# Mutations in a minibinder against a Paenibacillus dehydrogenase domain protein

The target is a dehydrogenase (DH) domain-containing protein from Paenibacillus.

Target sequence: MSIFRLESFEYGPIDSRYIQSVDVIMQNLGPKTFDALIQGFHASGLFHLSLYALQKFPEPGSTITINNILTHNIPFSLQIVTNTNTTAYTAITVYAKNNGVLVAMFSQNEFLLFDPN

Starting binder: RRRSFKEEMYELTEEIVYNADPGEDDRDVLRKILFKIADMYGIFDIVVDDDHIEVILDDEDDD

In silico complex, binder last:
């Protein structure tokens, strides 16, 4: 299992002042179904919590898109927990938007990875 | 000393992931995290489907 963690701060490299909402795209590129738990929160409370099955590639359910998660131009954390044995088949893309206008794109390389193994 | 909400979320997730029982189904581990968070923060509106679980967070408009 792996934990992917993205943090956004005011004036940080992922600058929360310009991020009103995010779209999260997760794709399973591998031959085995796995699940992803998505957590979105501020310092003060939770704004998103969901769990999705990602079907094996290239089934229609191998890509999951969660649009318009509101982050309100304040600091936030995104955490994605996967139950697969490898990160080689996990693709994560985050589009940051301000009032519907794309301001940034982040890939899984922007996430800190925590792997208990 | 008291932990902040953010610290609680990070520690809760890491604790469950790192200490999952060897015989426990990995999908059940993820569901445990989701329901634990919902229970801890009093969230009752949970939609369960075959391929996803979504927690409905109450952001009601003013009436």
């Amino acid at each position: 299992m792996s934990i992917f963690r993205l943090e956004s701060f005011e004036y940080g490299p992922i600058d929360s002042r310009y991020i009103q909402s995010v779209d999260v795209i997760m794709q399973n590129l591998g031959p085995k179904t796995f699940d992803a738990l998505i957590q979105g929160f501020h310092a003060s409370g939770l704004f998103h919590l969901s769990l999705y099955a990602l079907q094996k590639f290239p089934e229609p359910g191998s890509t999951i898109t969660i649009n318009n998660i509101l982050t309100h131009n304040i600091p936030f954390s995104l955490q994605i927990v996967t139950n697969t044995n490898t990160t080689a088949y996990t693709a994560i893309t985050v589009y940051a938007k301000n009032n519907g206008v794309l301001v940034a794109m982040f890939s899984q390389n922007e996430f800190l990875l925590f792997d208990p193994n | 000393r008291r932990r902040s909400f953010k610290e609680e979320m990070y520690e809760l997730t890491e604790e469950i992931v790192y200490n999952a029982d060897p015989g426990e189904d990995d999908r059940d581990v993820l569901r445990k995290i989701l329901f634990k968070i919902a229970d801890m923060y009093g969230i009752f509106d949970i939609v369960v489907d075959d391929d996803h679980i979504e927690v409905i967070l109450d952001d009601e408009d003013d009436d």

All structures and binding outcomes here are computed, and none is measured.

(1) Ile37Ser alters a residue in the binder's second helix that rests against target Leu49. The variant is predicted to preserve affinity, and the starting design stays. Serine still touches Leu49 and adds a hydrogen bond to target Gln39, which may offset the smaller hydrophobic surface.

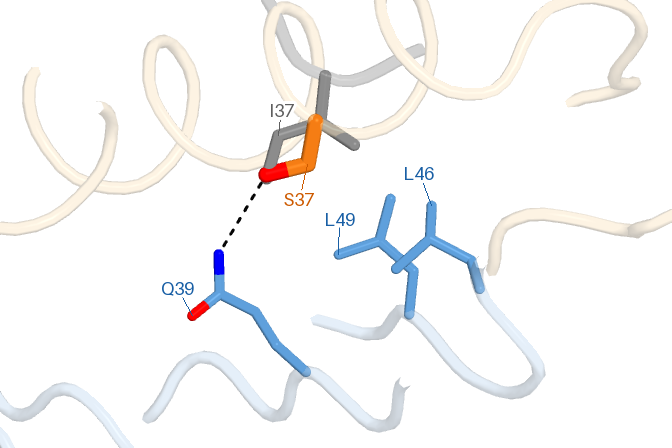
Ile37Ser with target Gln39, Leu46 and Leu49, showing the old side chain in gray, the new one in orange and target residues in blue. Each close-up shows one of several predicted models, with close polar atoms joined by dashes; the text counts only contacts that most of the models share.

(2) Glu14Leu + Arg31Val + Leu57Ile replaces a salt bridge to target Arg5, a glancing contact with Leu51, and a leucine lying against Leu46, Phe47 and His48. With these swaps, modelled binding matches the starting design, which is retained. Binder Leu14 meets target Ile3, while the other two positions keep their partners. The salt bridge may be dispensable, or the new packing may compensate.

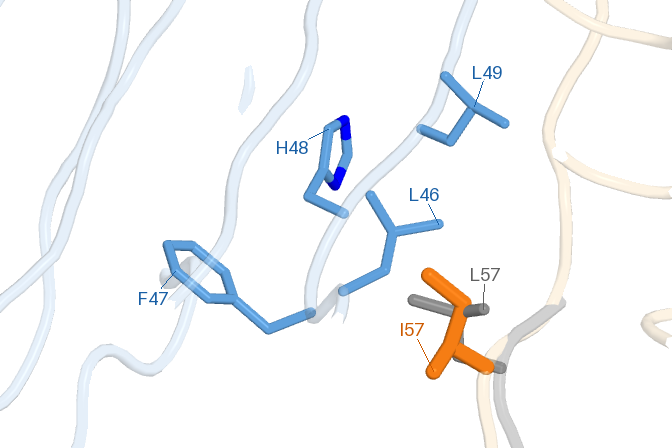
Leu57Ile beside target Leu46, Phe47, His48 and Leu49.

(3) Tyr41Ala trims a second-helix residue with no steady target contact. The predicted interface becomes stronger, making this the best design so far. Alanine only grazes target Leu46, but binder Leu34 now reaches target Leu51 and binder Ile37 reaches target Phe41, while the first helix loses some packing. Removing the ring may let the second helix sit closer.

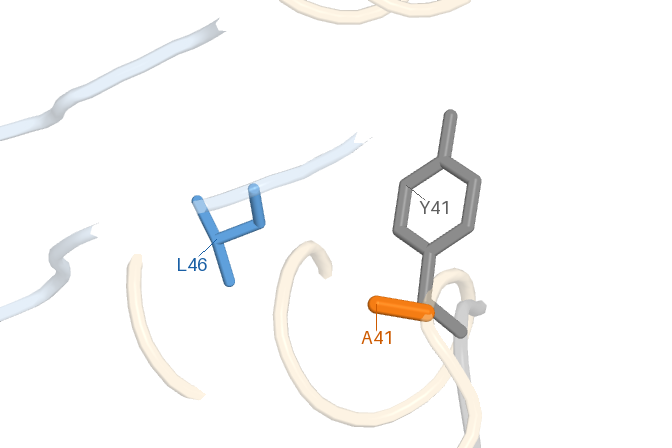
Tyr41Ala near target Leu46.

(4) Tyr18Met + Arg27Thr + Leu30Gly changes a contact with target Pro116, a salt bridge to Asp35, and a leucine nestled among Met1, Asp35, Leu37, Leu51, Val81 and Asn83. The combination weakens predicted binding and is dropped. Methionine keeps the Pro116 contact, but threonine loses the salt bridge and glycine leaves the hydrophobic site nearly empty. Either loss could contribute, as could glycine's tendency to destabilize helices.

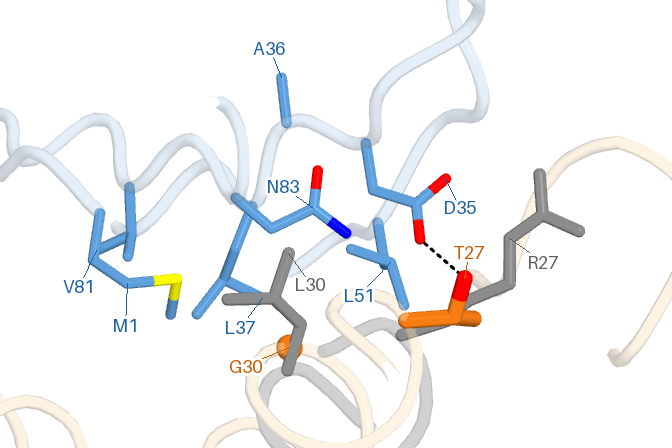
Leu30Gly and Arg27Thr with target Met1, Asp35, Leu37, Leu51, Val81 and Asn83.

(5) Ser4Thr + Val17Ile + Asp62Leu involves a loop residue touching target Ala43, a first-helix valine against Met1 and Pro116, and a tail residue without steady contact. The variant is predicted to enhance affinity and becomes the best design so far. Threonine keeps Ala43, isoleucine adds target Ile3, and the tail remains free. Fuller hydrophobic packing at position 17 is plausible, although no mutation is tested alone.

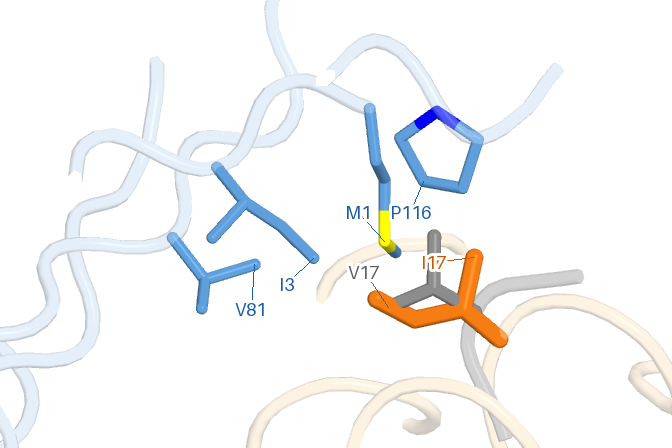
Val17Ile with target Met1, Ile3, Val81 and Pro116.

(6) Phe5Asp + Arg31Gln + Leu57Tyr replaces a ring lying on target Phe41, Ser44, Gly45 and Leu46, an arginine brushing Leu51, and the leucine against Leu46, Phe47 and His48. The binder ends up much weaker in the prediction, and the mutations are discarded. Glutamine rests on target Leu51, but aspartate only skims Ala43, losing the position's backbone hydrogen bond to it, and tyrosine retains just Phe47. Poorer packing on both sides of target Leu46 is a likely cause.

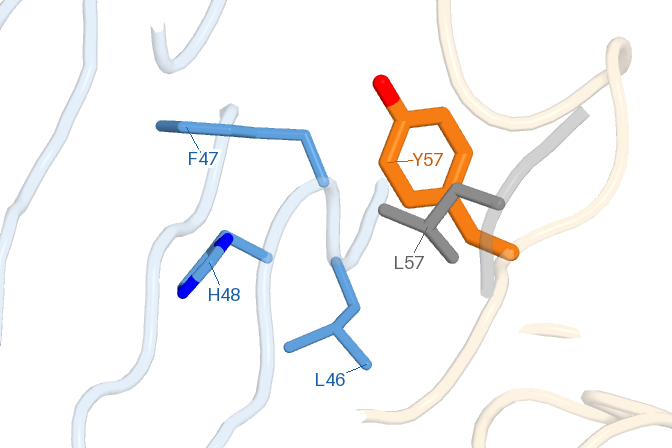
Leu57Tyr beside target Leu46, Phe47 and His48.

(7) Ile53Asn alters a binder strand residue that meets target Leu51 through both packing and a backbone hydrogen bond. The computed interface becomes weaker, so isoleucine stays. Asparagine turns to target Tyr52 and the Ala53 backbone. Binder Glu54 takes over the bond to Leu51, and the backbone bonds from binder Asp51 and Val55 disappear. Isoleucine, which suits strands, probably helps hold the pairing in register.

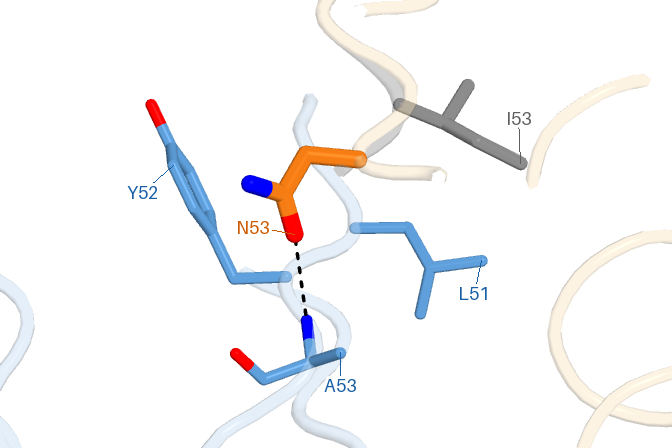
Ile53Asn with target Leu51, Tyr52 and Ala53, with the old binder laid onto the new pose.

(8) Leu30Asp + Glu54His + Leu57Glu changes the leucine in the target's Leu37, Leu51 and Val81 site, a strand residue touching Ser50, and the leucine beside Phe47. Predicted binding falls sharply, and the variant is set aside. No reliable bound arrangement emerges, so new contacts cannot be assigned. Burying carboxylates at two hydrophobic sites is probably costly, especially near target Asp35.

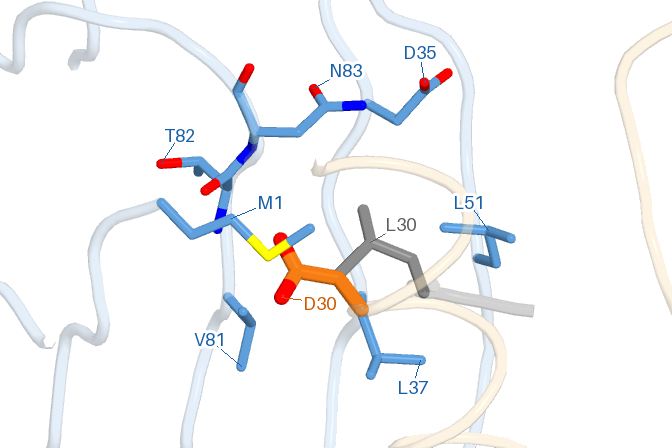
Leu30Asp among target Met1, Asp35, Leu37, Leu51 and Val81, with the variant laid onto the earlier design's pose.

(9) Glu14Lys + Ile17Asn + Leu62Ala affects the salt bridge to target Arg5, the packing against Met1, Ile3 and Pro116, and the free tail. The variant is predicted to lower affinity greatly and is not kept. Lysine finds no steady partner, asparagine keeps only Met1, and the binder's contacts with target Ala43 lapse. Lost hydrophobic packing and a positive charge near Arg5 may both matter.

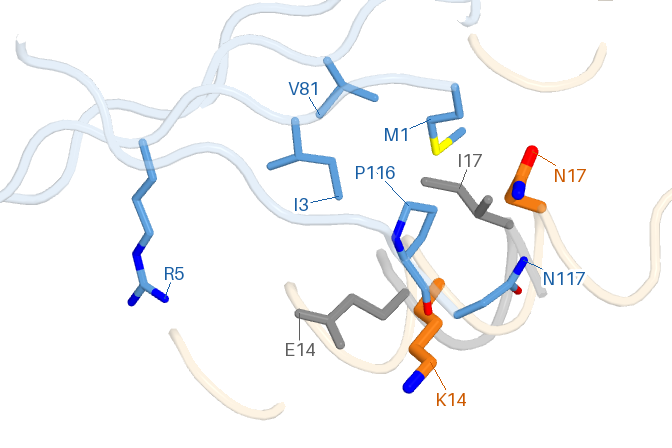
Ile17Asn and Glu14Lys with target Met1, Ile3, Arg5 and Pro116.

(10) Phe5Gln removes the ring covering target Phe41 and Ser44 through Leu46. This swap gives a weaker modelled binder, so phenylalanine stays. Glutamine touches only target Gly45, and the backbone bonds to Ala43 are lost. A flexible polar side chain apparently cannot replace the broad aromatic face, consistent with variant 6.

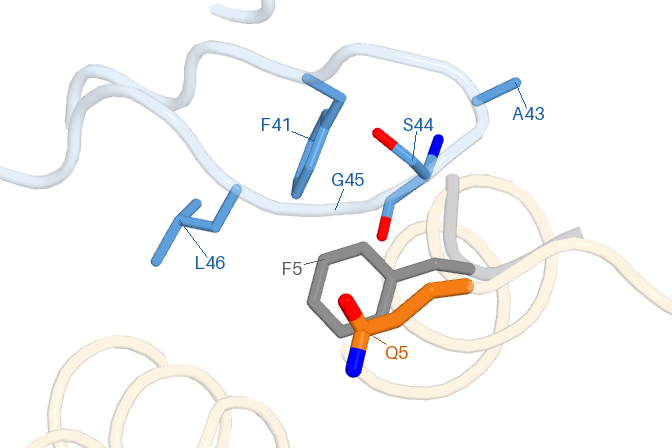
Phe5Gln with target Phe41, Ala43, Ser44, Gly45 and Leu46.

(11) Val29Ile + Leu62Val changes a second-helix residue touching target Met1 and the free tail position. The predicted interface is about as strong as before, and the best design so far stands. Isoleucine still touches only Met1 and valine has no steady partner, so these conservative changes seem to add nothing.

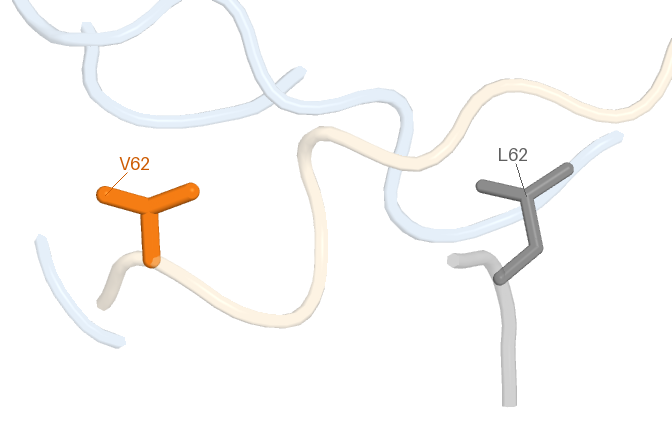
Leu62Val, with the old binder laid onto the new pose and no target residue close enough to draw.

(12) Leu30Tyr + Ile33Tyr replaces two second-helix residues that both contact target Leu37, the first also reaching Leu51 and Val81. The pair greatly weakens predicted binding and is dropped. The model finds no dependable placement for the binder. Two bulky rings probably overfill a space suited to aliphatic side chains.

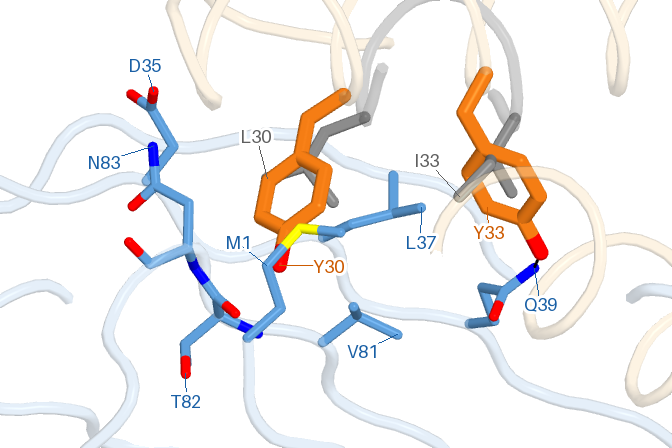
Leu30Tyr and Ile33Tyr with target Met1, Asp35, Leu37, Gln39 and Val81.

(13) Met9Phe + Tyr10Leu + Leu62Ala alters the tail and two first-helix residues on target Phe41. Binder Tyr10 also touches target Arg5 and Gln79 and hydrogen-bonds to Glu7 and Ser77. The variant is predicted to lower affinity severely and is not adopted. Leucine keeps only Arg5 and Phe41. The new phenylalanine extends to target Gly45 and Leu46, while binder Ile37 loses target Gln39 and Phe41. The ring may crowd the neighboring helix, but the cause is not isolated.

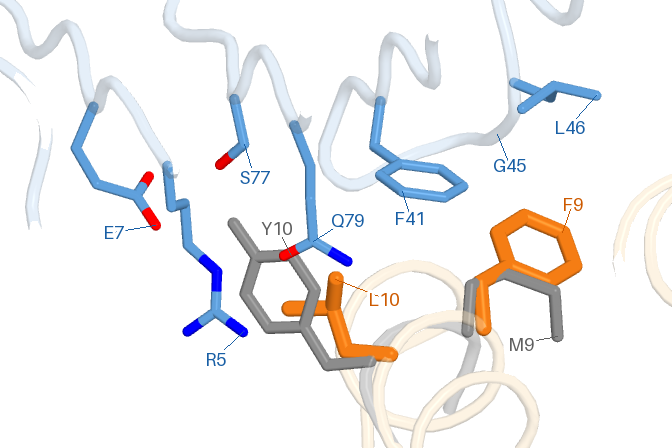
Tyr10Leu and Met9Phe with target Arg5, Glu7, Phe41, Gly45, Leu46 and Ser77.

(14) Glu14Asn changes only the binder's salt-bridge partner for target Arg5. The resulting binder is expected to perform like the best design so far, which is retained. Asparagine merely brushes target Ile3 and Pro116, and binder Ile17 loses Ile3. As in variant 2, the salt bridge appears to contribute little.

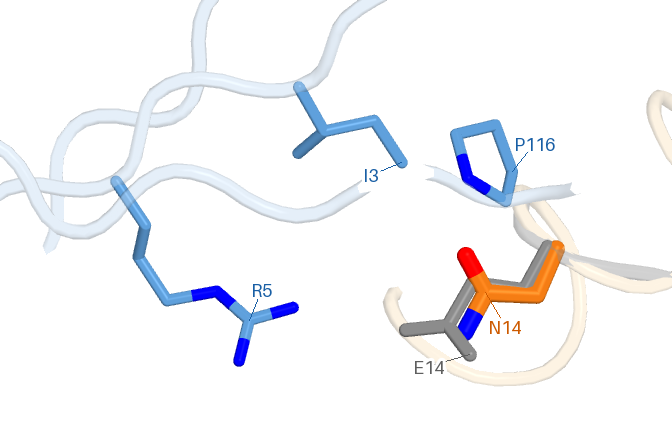
Glu14Asn with target Ile3, Arg5 and Pro116.

(15) Tyr10Ile + Leu57Ile replaces the tyrosine that lies on target Arg5, Phe41 and Gln79 and bonds to Glu7 and Ser77, along with the leucine on Leu46, Phe47 and His48. The modelled interface becomes stronger, and this is now the best design so far. Binder Ile10 keeps only Arg5 and Phe41, Ile57 keeps its partners, and Lys6 settles against target Ser77. These contacts do not explain the gain, but the tyrosine's hydrogen bonds are evidently dispensable here.

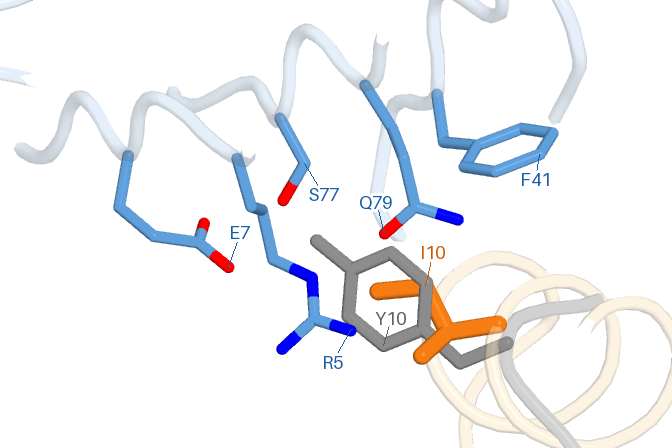
Tyr10Ile with target Arg5, Glu7, Phe41, Ser77 and Gln79.

(16) Leu30Met + Ile37Leu changes the leucine in the target's Leu37, Leu51 and Val81 site and an isoleucine now touching Phe41, Leu46 and Leu49. The pair weakens predicted binding and is not kept. Methionine gains target Ala36 and Thr82 but loses Asn83, while the new leucine trades Phe41 and Leu46 for Gln39. Binder Phe5 also loses target Phe41. Shape may matter here as well as hydrophobicity.

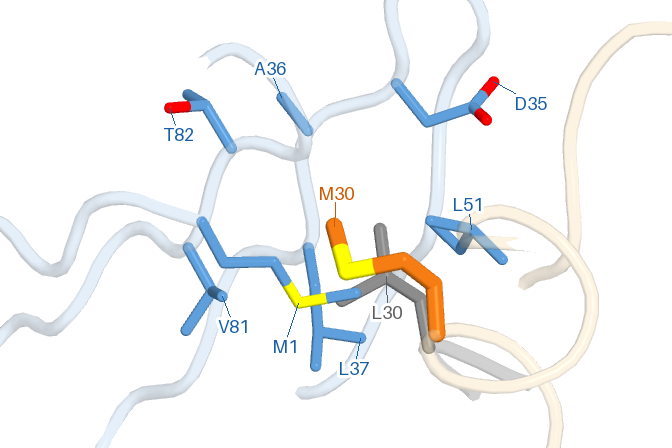
Leu30Met with target Met1, Asp35, Ala36, Leu37, Leu51, Val81 and Thr82.

The best design overall is variant 15, carrying Ser4Thr + Tyr10Ile + Val17Ile + Tyr41Ala + Leu57Ile + Asp62Leu. It is predicted to bind far better than the starting design, with a confidently modelled interface.

Final binder: RRRTFKEEMIELTEEIIYNADPGEDDRDVLRKILFKIADMAGIFDIVVDDDHIEVIIDDEDLD

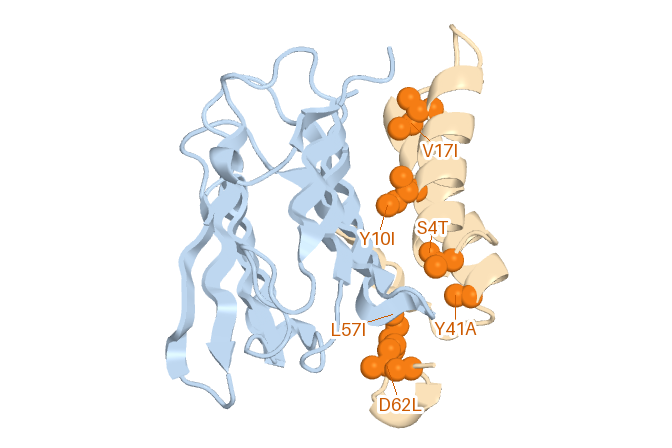
The final complex, with the target in pale blue, the binder in pale orange and side chains that differ from the start as orange spheres.

The predictions favor well-fitted hydrophobic packing alongside a paired strand. Single mutations support phenylalanine at binder position 5, over target Phe41 and Ser44 through Leu46; isoleucine at 53, where the strand pairs with target Leu49 to Ala53; and a small residue at 41. Combined mutations suggest leucine at binder position 30, among target Leu37, Leu51 and Val81, and isoleucine at 17, against Met1, Ile3 and Pro116. They also support isoleucine at 10, on target Arg5 and Phe41, and isoleucine or leucine at 57, on Leu46 to His48.

The salt bridge from binder position 14 appears optional, and serine is tolerated at 37 in the starting design. The predictions disfavor polar replacements at binder positions 5 and 53. With less certainty, because other mutations accompany them, they also disfavor asparagine at 17, glycine, aspartate or methionine at 30, glutamate at 57, and new aromatic rings at 9, 30, 33 or 57.